# Mutating a minibinder against a Microbacterium integrase

The target was a tyrosine-type recombinase/integrase from Microbacterium.

Target sequence: MVAEWLQHSELLLTQEEISRGWFTEGKRIAHNILVPKFGTTPVTEITPRVIADAYTGWAQQWAPQARNAKVILNSIMQYAVAPLGIIDKNPAREVPVIRRKKRKEIFAPGISELIELRAAVAAYMADPDRPGPALSPLLLDTTDLILLTGLRIGEVLGLRWDHDIFLPGDMPHIVVNGAVKEKGGPKIFEAMPKSESGLRVIALPEVAVEILRRRESGRNGKTCEQGFEYAFSTRSGRPNGPQDVHRQLRNVRAAAGLPANYVPHALRRTVGTEIADFYNLNAAAQFLGHAHARVTEKHYAKRSHETPDVRSLLTATHDLVTGRGVTDMTVDALDQPAALDGIPVTSADTVLAALDGASVEEKMAAINALMASMFGQTASL

Starting binder sequence: MSEEEKEKKKKLAELLNKHIFIYSALLVALYQLLKEEDSKKDKKLIRKQIGKVEFNKKEAIKQIKQA

Predicted structure:
Amino acid sequence: MVAEWLQHSELLLTQEEISRGWFTEGKRIAHNILVPKFGTTPVTEITPRVIADAYTGWAQQWAPQARNAKVILNSIMQYAVAPLGIIDKNPAREVPVIRRKKRKEIFAPGISELIELRAAVAAYMADPDRPGPALSPLLLDTTDLILLTGLRIGEVLGLRWDHDIFLPGDMPHIVVNGAVKEKGGPKIFEAMPKSESGLRVIALPEVAVEILRRRESGRNGKTCEQGFEYAFSTRSGRPNGPQDVHRQLRNVRAAAGLPANYVPHALRRTVGTEIADFYNLNAAAQFLGHAHARVTEKHYAKRSHETPDVRSLLTATHDLVTGRGVTDMTVDALDQPAALDGIPVTSADTVLAALDGASVEEKMAAINALMASMFGQTASL
Amino acid sequence: MSEEEKEKKKKLAELLNKHIFIYSALLVALYQLLKEEDSKKDKKLIRKQIGKVEFNKKEAIKQIKQA
């Protein structure tokens, strides 16, 4: 049966219906794990209980491979159902996957851990005796911007002055259009797909505006090979990469004796926890650009196509982390987010929410009317 | 350039930045609507609207750079 399944899988690979990686890993698992365990067992005697016991044993020894072994076993047993017709039902489908949590998924760092990390970053940057070349304020500014916006590190490093950052007026904001990526080669800006989960608009709290204005005063007009001028560039105009920040944080952790799990995404996870605790999981997922919260449709909040305005919450959190906090005002800042008063009444979400249930044609007409009103505003200036 | 002309340019740039926020939010909403829509006719309408909003956004950005 495994041999027939492998011949079928090789045919699918030839037809490009499965990847080379899937075929290679499936073949290895079948020969090294599944055949030794079940090779003498009749297919009809491979019950859900037998599979569950085997999976539990594998998960105790090598949990990542145990999950993969269960996936391959499910594929083989499905082949035994159809086309072979040896069994009527796939017994592997009745065995749940034991979800293994990575060490970093247990808890987001609390406020006290963030205070410790941020202080260590500041102290490391101020240390005249630290090894290596002089540091720019890159590490401190990226740390602070993650705390103030919840961006991924590659999204911070990929912020472009002329495409993504809009500071003038009473609604300073950024548009998250992509990130700097590294693949063991050049650092490249990669635009995210125009799907909804990663593309977002974030209103900036004043502290984040101050950081970006200070960096703007240092612009030198130098661009990368792709023609972009980054807010977080090197002196030559090249982008900084996530590994540059990861390396600097490793040095900070070593100098301060901090745990290995103090990484850039830990800061972002704390932002997500604060938004979820103060508002809800759907708001946190929208703000962070996750696909969606893992809740039933009955528990989703109203869909919003703008990110929630959490500037007061993130400002208060950052004030606590930096020691700028006014203790008398911390609870009041969280209870009355100042950014709610700054949201335009004619925002895209307000228009589309008012027209829930309307036809697509009616929604497009409403958007046209909004845009026409906006043209009238500029013409009156 | 007079002080009055400088103030008008500043107000225009501030308004255009607010408009860019709205256009960007519209694009996020339109791409979500496009993903959820099953009708080919309605997808075509949504794609046409995306093109209009993207054009208006690019023009607003261009106007800010010229100011």

Every structure and outcome described here came from computational prediction rather than measurement.

## 1. L33E+K65R

L33E+K65R was predicted to bind about as tightly as the starting design. On binder helix 1, L33 had only grazed target K363 and M364, whereas glutamate formed a salt bridge with K363. On helix 2, K65 had rested against target D162, and arginine hydrogen-bonded to its backbone. These polar contacts brought no net gain, and neither mutation was kept.

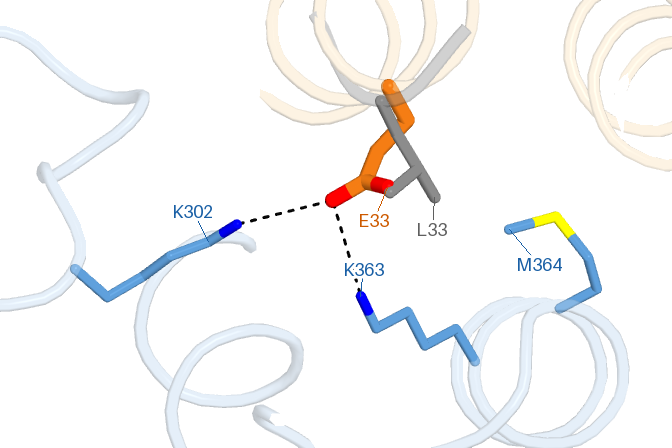
L33E near target K302, K363 and M364, with the old side chain gray, the new one orange and target residues blue. These views use one predicted model apiece and draw its polar contacts as dashes; the description keeps to bonds found in a majority of the models.

## 2. H19T+L45F

H19T+L45F was predicted to bind far more weakly and was discarded. H19, on helix 1, had lain against target M374 and hydrogen-bonded to Q377, while L45, on helix 2, had met target V360 and E361. The mutant could not be placed reliably. Threonine may have been too short, or phenylalanine too bulky, but their effects could not be separated.

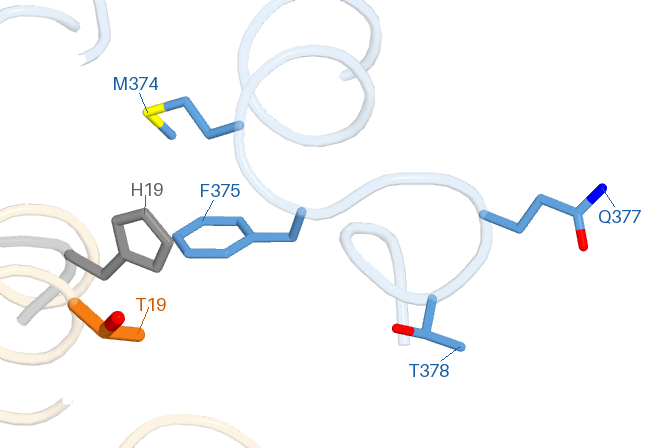
H19T beside target M374, F375, Q377 and T378.

## 3. E54D

E54D left predicted binding essentially unchanged. Shortening this helix 2 side chain preserved its charge but removed its salt bridge with target K194, suggesting that the bridge contributed little. E54 stayed.

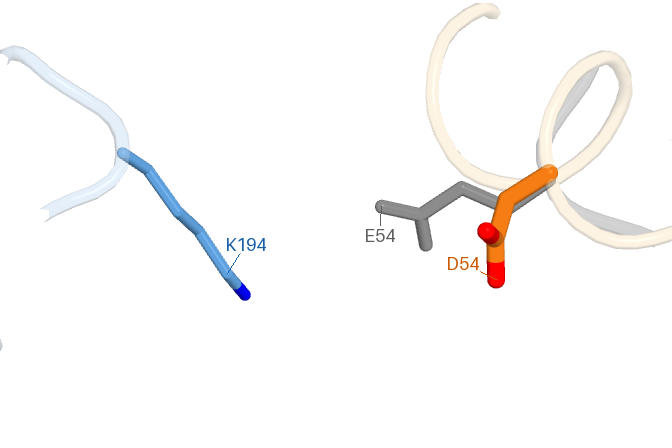
E54D with target K194.

## 4. F21Y

With F21Y, on helix 1, predicted affinity again held level. Tyrosine kept the ring's contacts with target M171, H173 and V201 and also reached E306. The site apparently had room for a hydroxyl without rewarding it, and F21 remained.

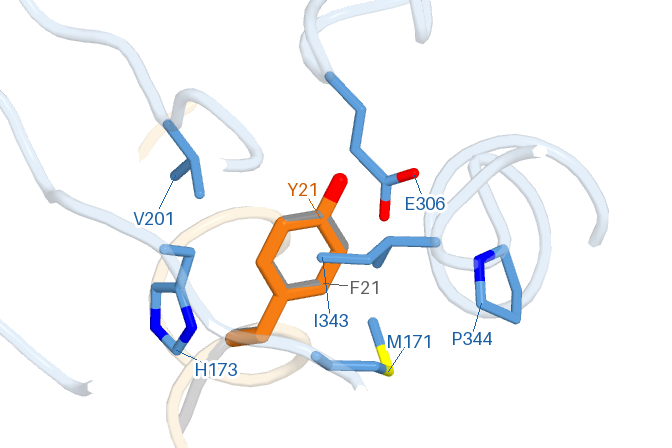
F21Y among target M171, H173, V201 and E306.

## 5. L12K+K35Y

The helix 1 pair L12K+K35Y made no appreciable difference to predicted binding and was dropped. Lysine only brushed target T378 and L381, where leucine had nestled, and binder L15 lost contact with T378. Position 35, previously without a lasting partner, now met target S195. A loss may have offset a gain, or neither may have mattered much.

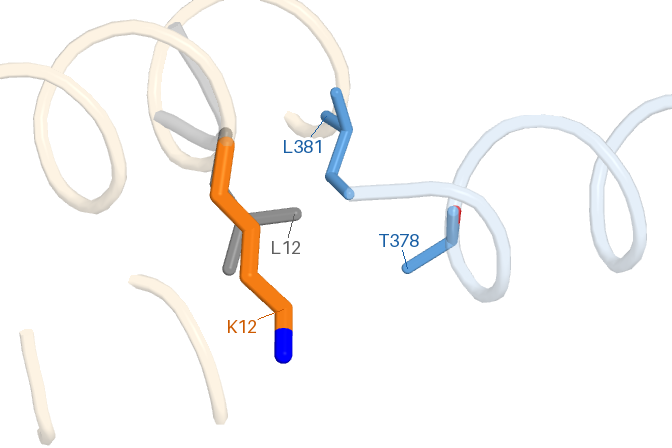
L12K beside target T378 and L381.

## 6. K8R

K8R was predicted to bind much like the starting design, still the best design so far. Near the beginning of helix 1, lysine had made no stable contact, whereas arginine reached target L381. Binder L16 also picked up target T378. Extra contact with this end of the target seemed to be worth little.

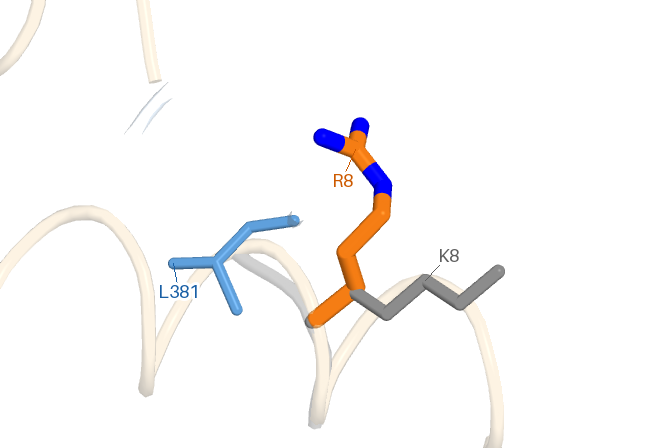
K8R with target L381.

## 7. F21Y+Q49T

Predicted affinity hardly moved with F21Y+Q49T, which was set aside. Tyrosine retained the ring's contacts and this time hydrogen-bonded to target E306. On helix 2, threonine stayed against target M364 and I367 but lost glutamine's hydrogen bond to N368, while binder L45 and I46 gained contact with M364. The N368 bond thus appeared dispensable, at least alongside these changes.

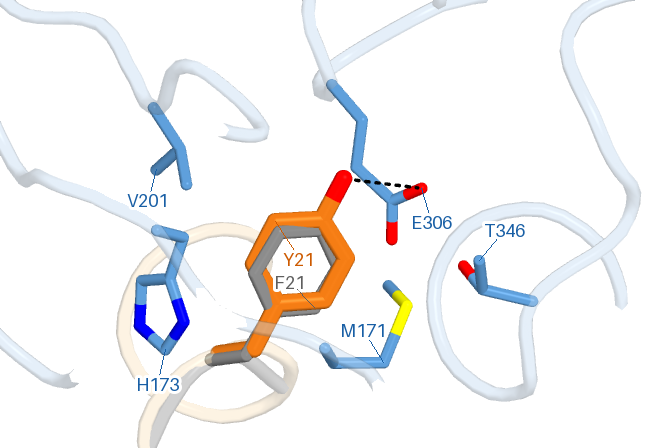
F21Y with target M171, H173, V201, E306 and T346.

## 8. L12F+L26I

L12F+L26I was predicted to bind neither more tightly nor more weakly, so both helix 1 leucines stayed. Phenylalanine still covered target T378 and L381, and isoleucine still met target A348 and I367. Both sites seemed to accept a hydrophobic side chain of a different shape.

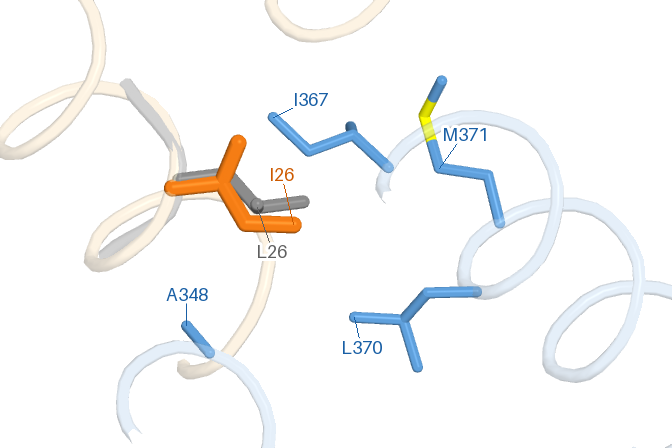
L26I among target A348, I367, L370 and M371.

## 9. S24W+E37L

The S24W+E37L mutant was predicted to bind much more weakly and was rejected. S24, on helix 1, had sat against target V175, whereas E37, in the binder's loop, had scarcely reached target V360. No dependable binding arrangement emerged for the mutant. Crowding from a tryptophan in a serine's space was a plausible cause, although the loop mutation could also have contributed.

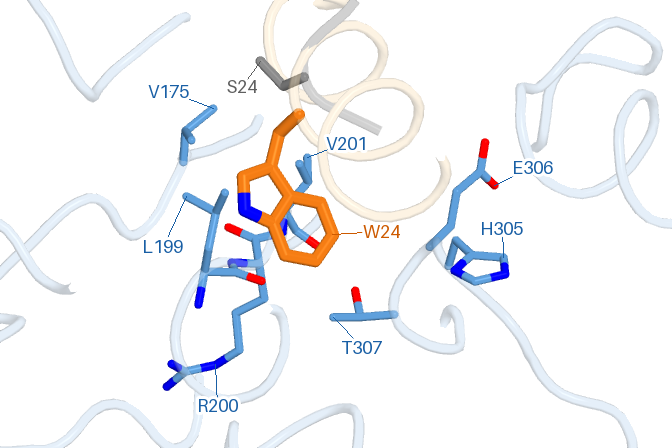
S24W overlaid on the earlier design's pose, near target V175, L199, R200, V201 and E306.

## 10. L15V

L15V had little effect on predicted binding and was not retained. Leucine on helix 1 had spanned target Q377, T378 and L381, while the shorter valine reached only L381. As in mutants 5 and 6, the precise packing at this end seemed unimportant.

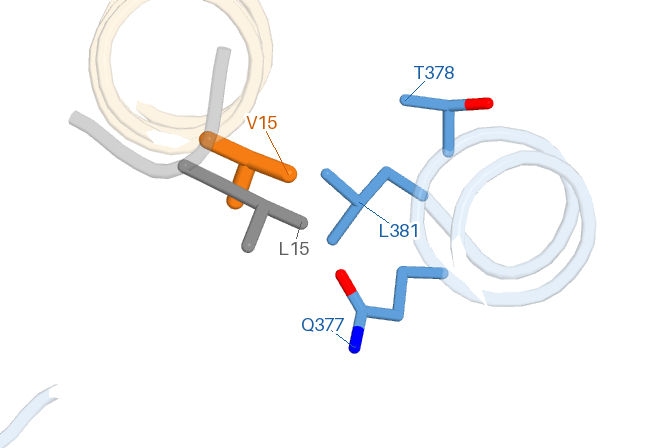
L15V beside target Q377, T378 and L381.

## 11. K58E

K58E was predicted to bind far more tightly and became the best design so far. Neither lysine nor glutamate at this helix 2 position made a persistent target contact, and elsewhere binder A29 lost its contact with target H305. The contacts therefore did not explain the gain. Reversing a charge on a lysine-rich helix might have eased internal repulsion or improved longer-range electrostatics, but that remained conjecture.

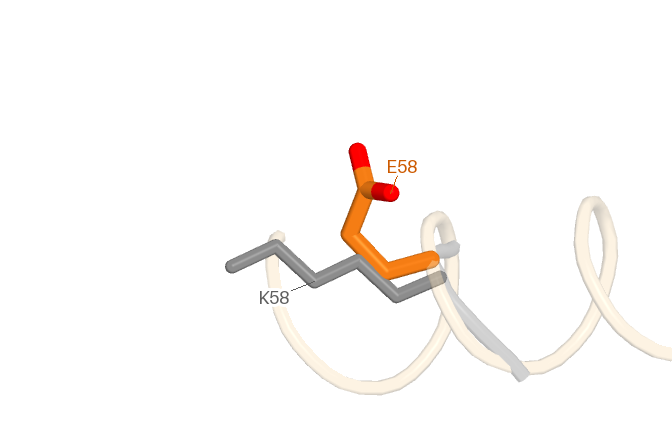
K58E, with no target residue close enough to be drawn.

## 12. A25Q+K65R

Added to K58E, A25Q+K65R was predicted to bind more tightly still, and both mutations were carried forward. On helix 1, A25 had been resting against target T346, whereas glutamine lightly brushed V201 and A348. Arginine kept lysine's contact with target D162 and added a hydrogen bond to its backbone. That bond may have helped, but it had also formed in mutant 1 without a net benefit. Neither mutation was tested alone, so the credit belonged to the pair.

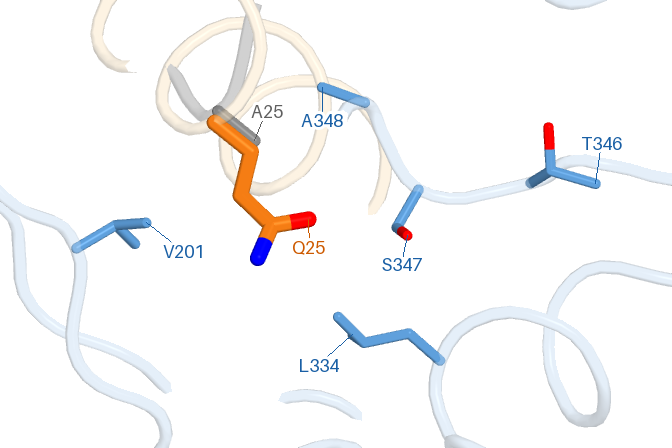
A25Q near target V201, T346, S347 and A348.

## 13. V28I

V28I was predicted to bind about as tightly as the new best design so far. Valine on helix 1 had contacted target L199, and isoleucine's extra carbon extended that contact to R200 and V201 on the adjoining strand. The broader coverage brought no evident advantage, and V28 stayed.

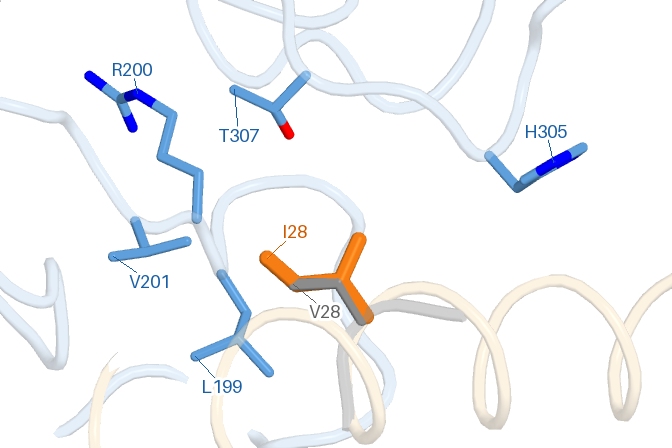
V28I beside target L199, R200 and V201.

## 14. N17S+F21Y

N17S+F21Y, both on helix 1, left predicted affinity where it was and were not adopted. Serine preserved asparagine's hydrogen bond to the backbone of target P168 but leaned against P168 instead of F166, and binder A13 also met that proline. Tyrosine kept target M171, H173 and V201, lost A203 and gained a backbone hydrogen bond with H173. Once more, either aromatic ring appeared to serve.

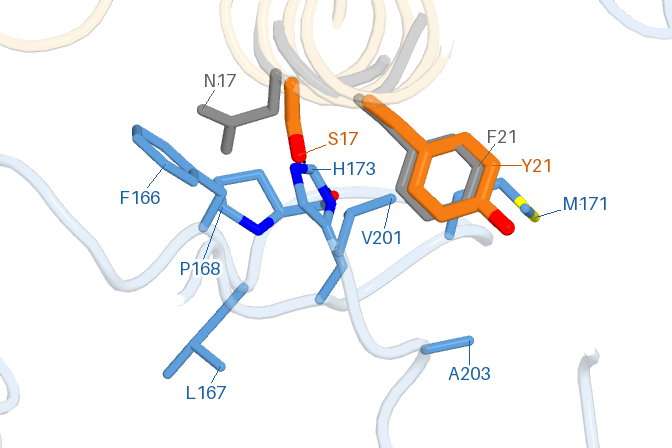
F21Y and N17S with target F166, P168, M171, H173, V201 and A203.

## 15. K8R+N17S

K8R+N17S produced no clear shift in predicted binding, leaving the best design so far in place. Arginine again reached target L381, which lysine had not engaged. Serine again held the hydrogen bond to target P168 and, along with binder A13, lay against that proline. A short polar side chain seemed sufficient at position 17.

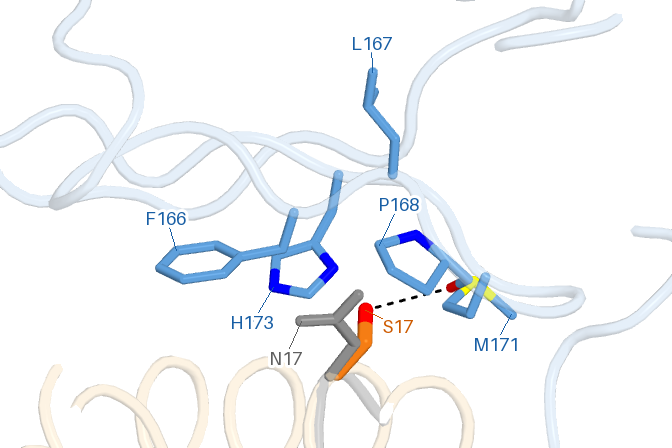
N17S near target F166, L167 and P168.

## The final design and what this target wants

The best design overall was A25Q+K58E+K65R, from mutant 12, which was predicted to bind far more tightly than the start.

Final binder sequence: MSEEEKEKKKKLAELLNKHIFIYSQLLVALYQLLKEEDSKKDKKLIRKQIGKVEFNKEEAIKQIRQA

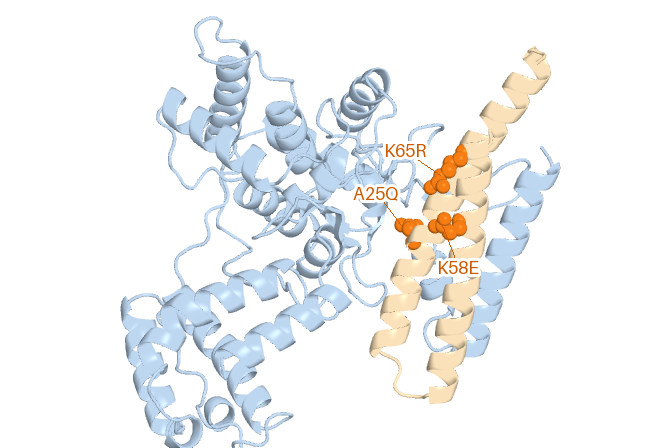
The final complex, with the target pale blue, the binder pale orange and the A25Q, K58E and K65R side chains as orange spheres.

The confidently modelled interface had two largely hydrophobic regions. Binder H19, I22, Y23, L26, L30, L45, I46, Q49 and V53 covered the target's helical surface around V360, M364, I367, M371 and M374. Binder I20, F21, S24, V28 and I61 met the target's loops and strands around F166, M171, H173, L199 and V201. Salt bridges joined binder K18, K41 and E54 to target D170, E361 and K194, respectively. Many of these binder positions were never mutated, so their importance was inferred from contacts alone.

The predictions favored keeping that framework and adding glutamate at binder position 58, the only gain traced to a single mutation, followed by Q25 together with R65. They accepted phenylalanine or tyrosine at 21, branched hydrophobic side chains at 15, 26 and 28, and a short hydrogen-bonding residue at 17. They strongly disfavored H19T+L45F and S24W+E37L, so the cautious choice was to retain H19, E37 and L45 and keep position 24 small. Simply adding contacts was an unreliable route to tighter predicted binding.